# Mutating a minibinder against a bacterial DUF1795 protein

The target was a bacterial DUF1795 domain-containing protein.

Target sequence: MSKSYEGDGLQFQYPTSWTLEREENENGWGITIQSPGTAFVLIVCDQDMPDSEELADATLQALKNDYPGLEFDPVIEDLCGQPSVGHNIQFFSLDLGNSCKTRCVYSQEGTILILSQVSDLEIEKYGPAMQALSSSLKIDDE

Starting binder: SPFAAFILRNLFYRILRRIDGIESEEEIEEAAKENEELSKLVDYFRENDPEALSKGLRFVRSRRER

Every structure and every verdict on binding here came from computation, with nothing measured in the laboratory.

## Helices 3 and 4

Round 1 made N35S/E37F in the binder, and predicted affinity decreased. Binder E37 had hydrogen-bonded to target Y67, S93 and the L94 backbone, whereas binder N35 only grazed L94. The variant could not be placed reliably. Phenylalanine cannot form those bonds, making E37F the likelier cause, though it was not tested alone.

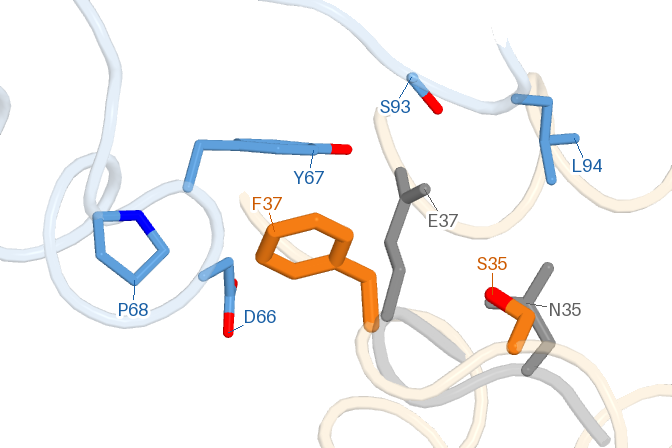
Binder N35S/E37F near target Y67, S93 and L94, with old side chains gray, new ones orange and target residues blue. Here and below, any dashes link polar atoms that lie close in one sampled model; the text goes by what most predictions agree on, which may be fewer bonds.

Round 2 introduced R63Q, which was predicted to be helpful. The helix 4 arginine had hydrogen-bonded to target T19 and the S35 backbone and rested against Q34; glutamine only brushed Q34. Binder N10 also lost touch with target F40. These losses did not explain the gain, but the variant became the current lead.

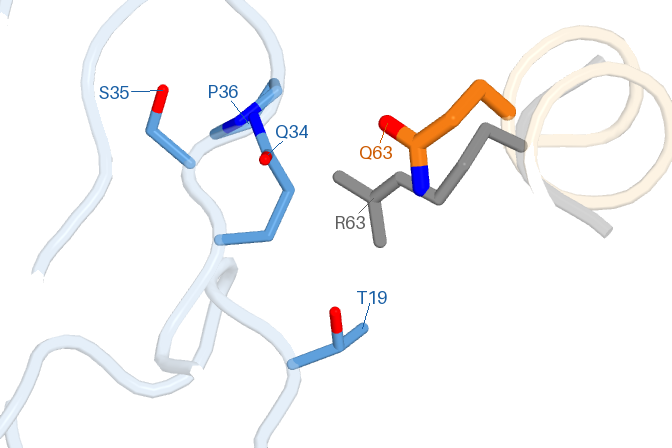
Binder R63Q beside target T19, Q34, S35 and P36.

## Helix 1 and its neighbor, helix 3

In round 3, F3Y/E37R had a strongly negative predicted effect. Binder F3 had lain against target N27, V44, C45 and D46, and no trustworthy placement emerged for the variant. Reversing the charge at binder position 37 may have disrupted its bonds to target Y67, S93 and L94, although the added hydroxyl at position 3 could also have contributed.

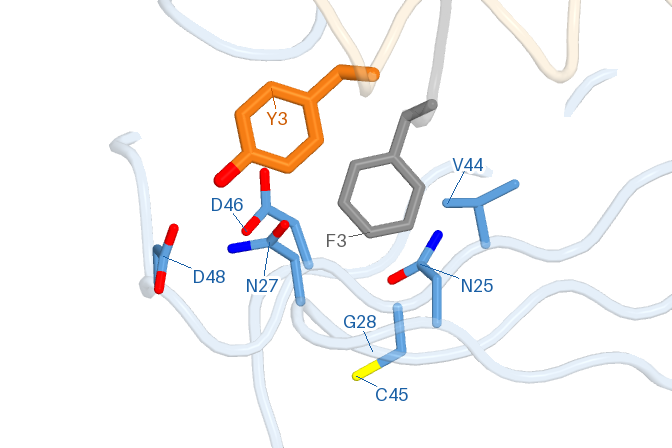
Binder F3Y, laid onto the earlier design's pose, near target N27, V44, C45 and D46.

Round 4 tried I7R, and predicted affinity fell sharply. The helix 1 isoleucine had touched target T59; where the arginine would sit remained uncertain. A long, charged side chain probably fitted poorly in a space suited to a compact hydrophobic one, since burying a charge without a partner is costly.

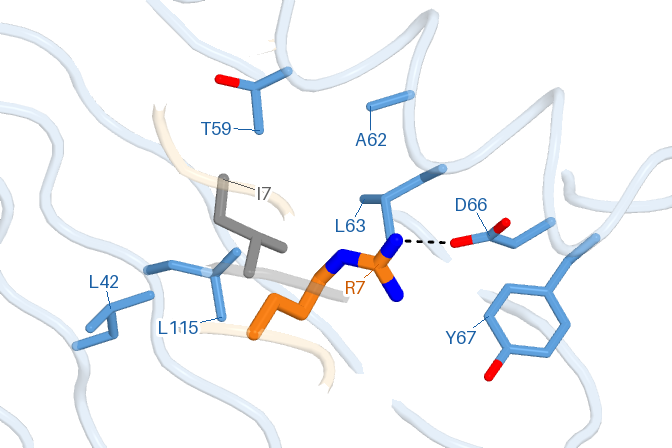
Binder I7R among target L42, T59, L63 and L115.

Round 5 combined R14Y/K55R/R66K and was predicted to be harmful. Binder R14 had hydrogen-bonded to target Q34 and leaned on F40, while tyrosine met target T38 and bonded to N98. Toward the binder's C-terminus, position 55 lost a faint contact with target E23, and position 66 left target T19. The cost could not be assigned to any one mutation.

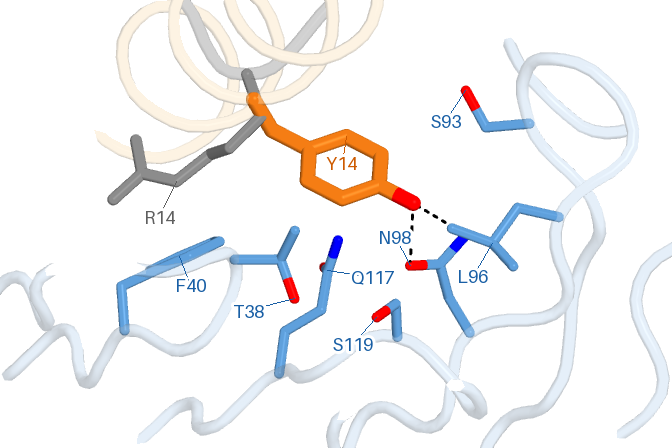
Binder R14Y near target T38, F40 and N98.

With L41Y in round 6, predicted affinity increased greatly. The helix 3 leucine had scarcely reached target D66 and Y67, whereas tyrosine hydrogen-bonded to Y67. Its greater reach and polar tip probably suited this edge of the site, even though binder I7 lost contact with target T59. L41Y joined R63Q in the current lead.

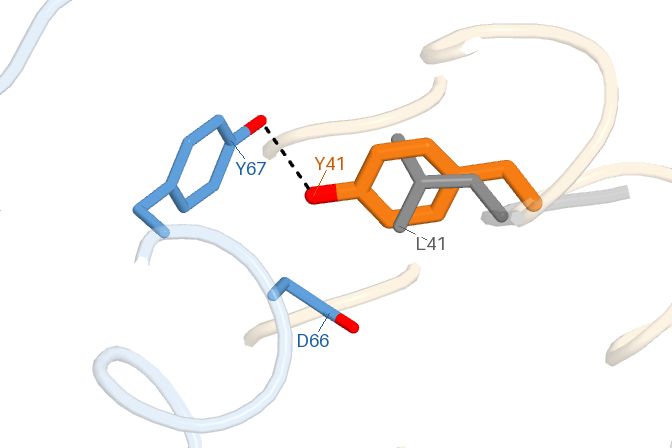
Binder L41Y beside target D66 and Y67.

Round 7 brought I15H, predicted to be highly damaging. The helix 1 isoleucine had nestled against target L94, and the histidine variant had no dependable modelled position. A polar, flat ring was plausibly a poor substitute for a branched hydrocarbon next to leucine.

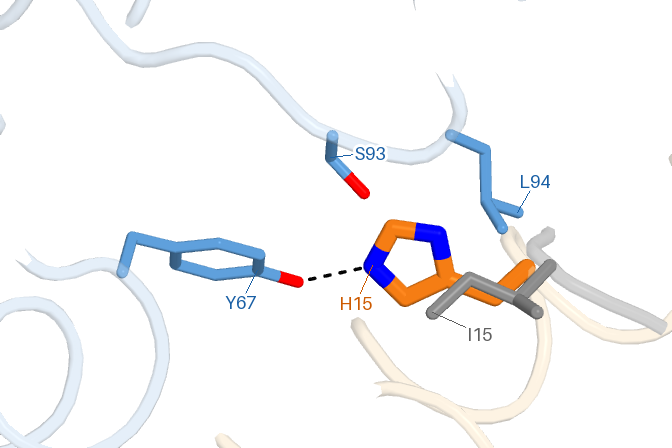
Binder I15H near target Y67, S93 and L94.

For P2K/E37M/Y41F in round 8, the predicted effect was strongly negative. Binder K2 formed a salt bridge with target D48. Binder M37 and F41 both still touched target Y67, but the hydrogen bonds from both positions vanished. This suggested that filling the space there was not enough without polar groups, although the combined mutations left the cause open.

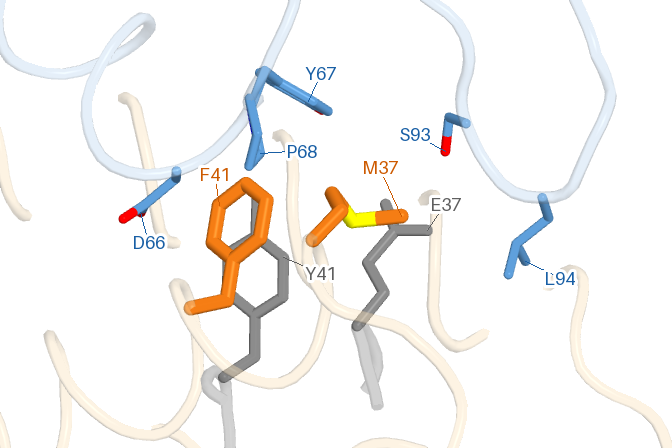
Binder E37M/Y41F with target D66, Y67, S93 and L94.

## Helix 1 along the target's strands and loops

Round 9 tested F3W, which was predicted to be tolerated, leaving the current lead unchanged. Tryptophan kept phenylalanine's contacts with target N27, V44 and D46 and added N25, G28 and W29. Meanwhile, binder R17 lost its bond to the target P36 backbone. Touching more of the target did not by itself raise predicted affinity.

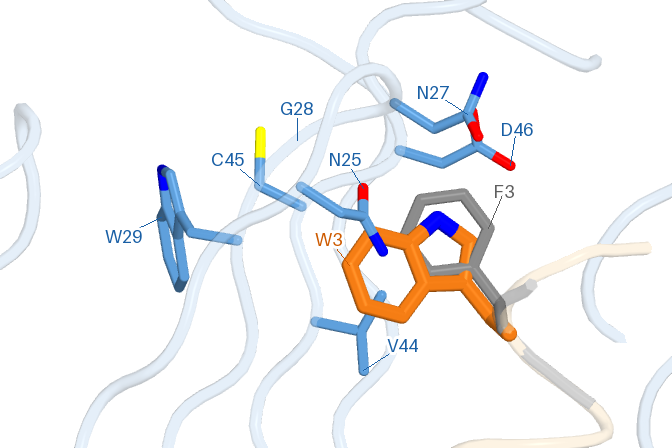
Binder F3W among target N25, N27, W29, V44 and D46.

Round 10 made P2Y/R14P/Y41N, and predicted affinity dropped steeply. Binder position 2 shifted from target N27 to N25. Proline at position 14 stayed against target F40 but lost the bond to Q34, and the short asparagine at binder position 41 lost the bond to target Y67. Proline also lacks a backbone amide hydrogen and may have destabilized helix 1. Any of these changes could have mattered.

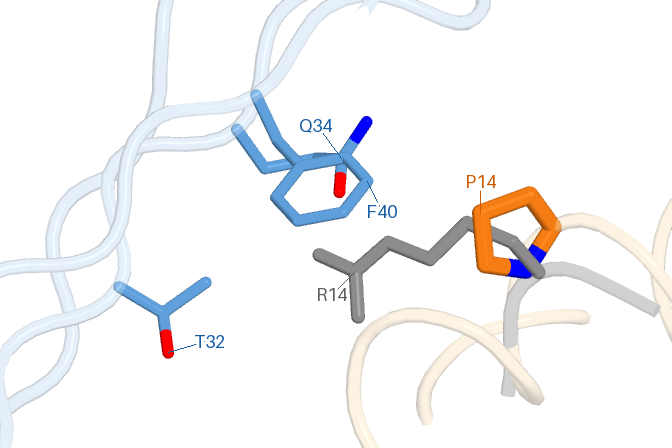
Binder R14P near target T32, Q34 and F40.

In round 11, P2N/R14T was predicted to be damaging. Binder N2 met target N25 instead of N27, and binder T14 touched target T38 in place of Q34 and F40. Binder F3 also moved from target V44 to A58 and T59, while binder R18 exchanged its bond to target S93 for one to T38. With so broad a rearrangement, no single cause stood out.

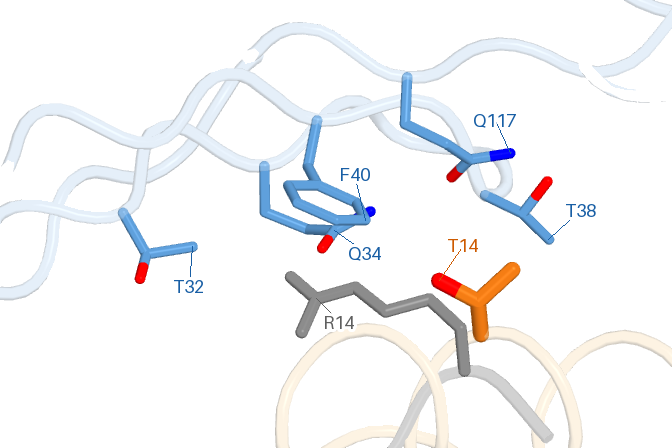
Binder R14T near target Q34, T38 and F40.

Round 12 introduced R9Y, with a negative predicted effect. Binder R9 had formed a salt bridge with E23 on a target strand, while tyrosine found no lasting partner. Losing that charge pair was the simplest explanation, though binder N10 also parted from target L42.

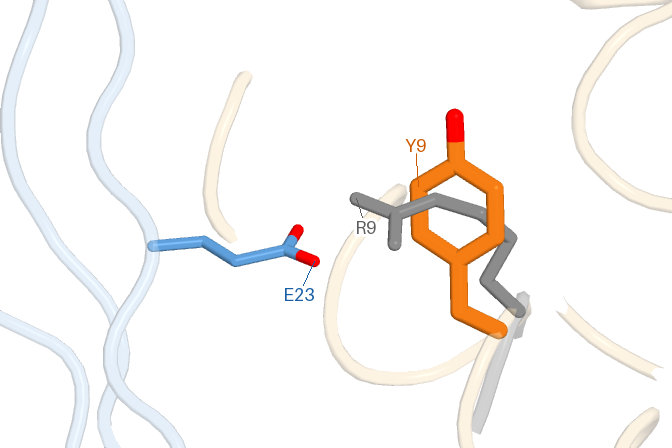
Binder R9Y beside target E23.

Round 13 paired S1M/R17L and was predicted to be advantageous. Neither residue at binder position 1 held a stable target contact. At position 17, arginine's bonds to the target P36 and G37 backbone gave way to leucine resting on target T38. Binder F6 gained contacts with target N25 and W29, and binder I7 regained target T59. Better packing along helix 1 may have outweighed the lost bonds. Both mutations entered the current lead, their separate contributions unknown.

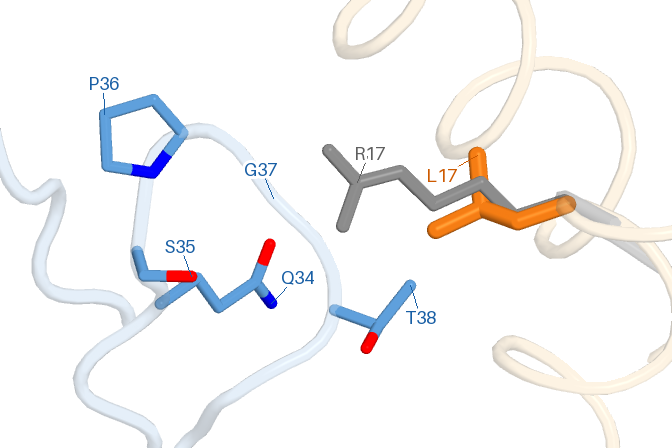
Binder R17L beside target P36, G37 and T38.

After Y13R/R14N/I19V in round 14, predicted affinity increased. Binder Y13 had lacked a steady partner, but arginine formed a salt bridge with target E21. Binder R14 had by then been bonding to the target T38 backbone; asparagine preserved that bond while giving up target F40. Binder V19, like the isoleucine, only skimmed target L94. The new charge pair was a plausible but unisolated source of the gain, as was a bond gained between binder N10 and target T32. All three mutations were carried forward.

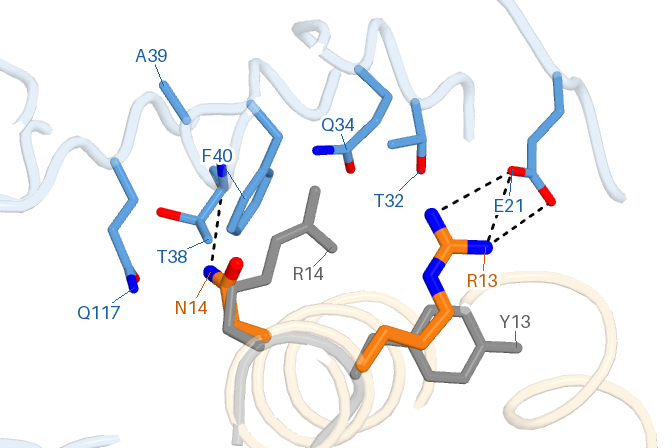
Binder Y13R/R14N with target E21, T32, T38 and F40.

## The N-terminal tip of helix 1

Round 15 tried F3R, which was predicted to be harmless but was not adopted. In the current lead, binder F3 lay against L55, A58 and T59 of a target helix. Arginine retained L55 and formed a salt bridge with target D46, perhaps offsetting the lost packing.

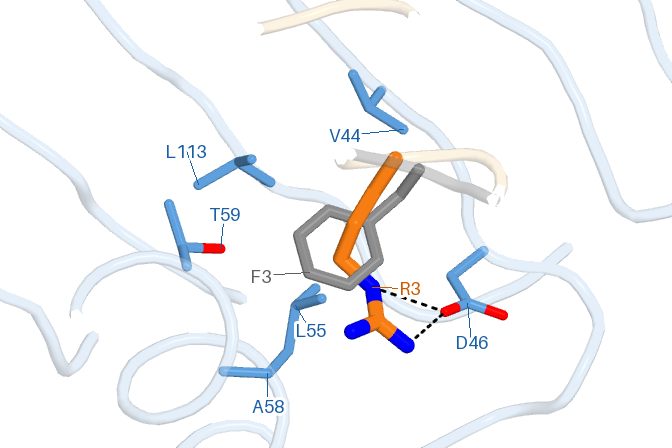
Binder F3R near target D46, L55, A58 and T59.

In round 16, P2Q left predicted affinity essentially unchanged. Proline had touched target N27; glutamine kept that contact, hydrogen-bonded to target E26 and bonded through its backbone to N25. Such bonds may gain little when they merely replace bonds to water. The current lead kept its proline.

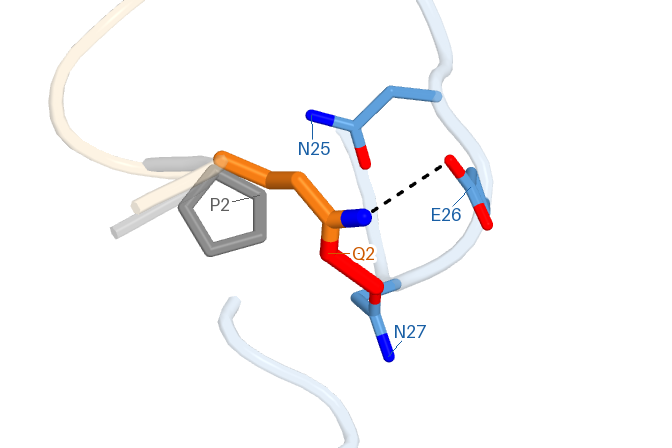
Binder P2Q beside target N25, E26 and N27.

## The whole interface

The best design was the one from round 14, carrying S1M/Y13R/R14N/R17L/I19V/L41Y/R63Q. Its predicted affinity was far above that of the starting binder, and its interface was modelled with confidence.

Final binder: MPFAAFILRNLFRNILLRVDGIESEEEIEEAAKENEELSKYVDYFRENDPEALSKGLRFVRSQRER

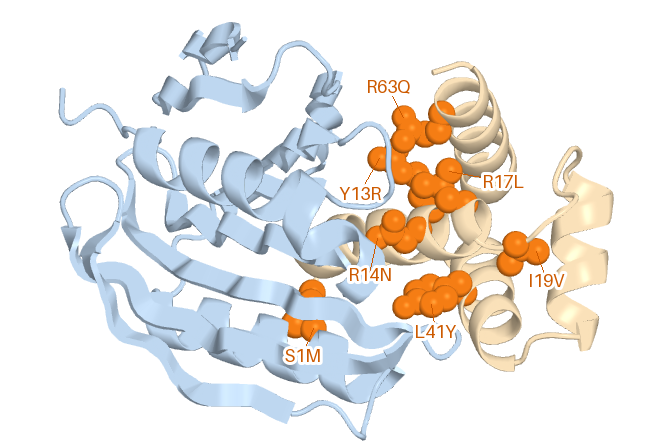
The final complex, with the target pale blue, the binder pale orange and side chains that differ from the start as orange spheres.

The predictions favored a binder helix 1 with a hydrophobic face: F6 across the target strands around W29, L42 and V44, I7 against target L42 and L115, and I15 against target L94. Alongside that face, they favored arginines at binder positions 9 and 13, opposite target E23 and E21. Binder N10 bonded to target T32, while binder N14 and L17 met target T38. F6 and N10 were never mutated, and R13, N14 and L17 arrived only in combinations, so the support for each was indirect.

On helix 3, the predictions favored hydrogen-bonding side chains: glutamate at binder position 37 facing target Y67, S93 and L94, and tyrosine at position 41 reaching target Y67. On helix 4, they preferred glutamine to arginine at position 63, where it bonded to the target backbone from S35 to G37 in the final model. The binder's tip was more permissive, accepting glutamine at position 2 and tryptophan or arginine at position 3.

The binder changes to avoid, by these predictions, were arginine at position 7, histidine at 15 and loss of the positive charge at 9. On the weaker evidence of combined mutations, so were proline in the middle of helix 1 and replacements that removed the hydrogen bonds at positions 37 and 41.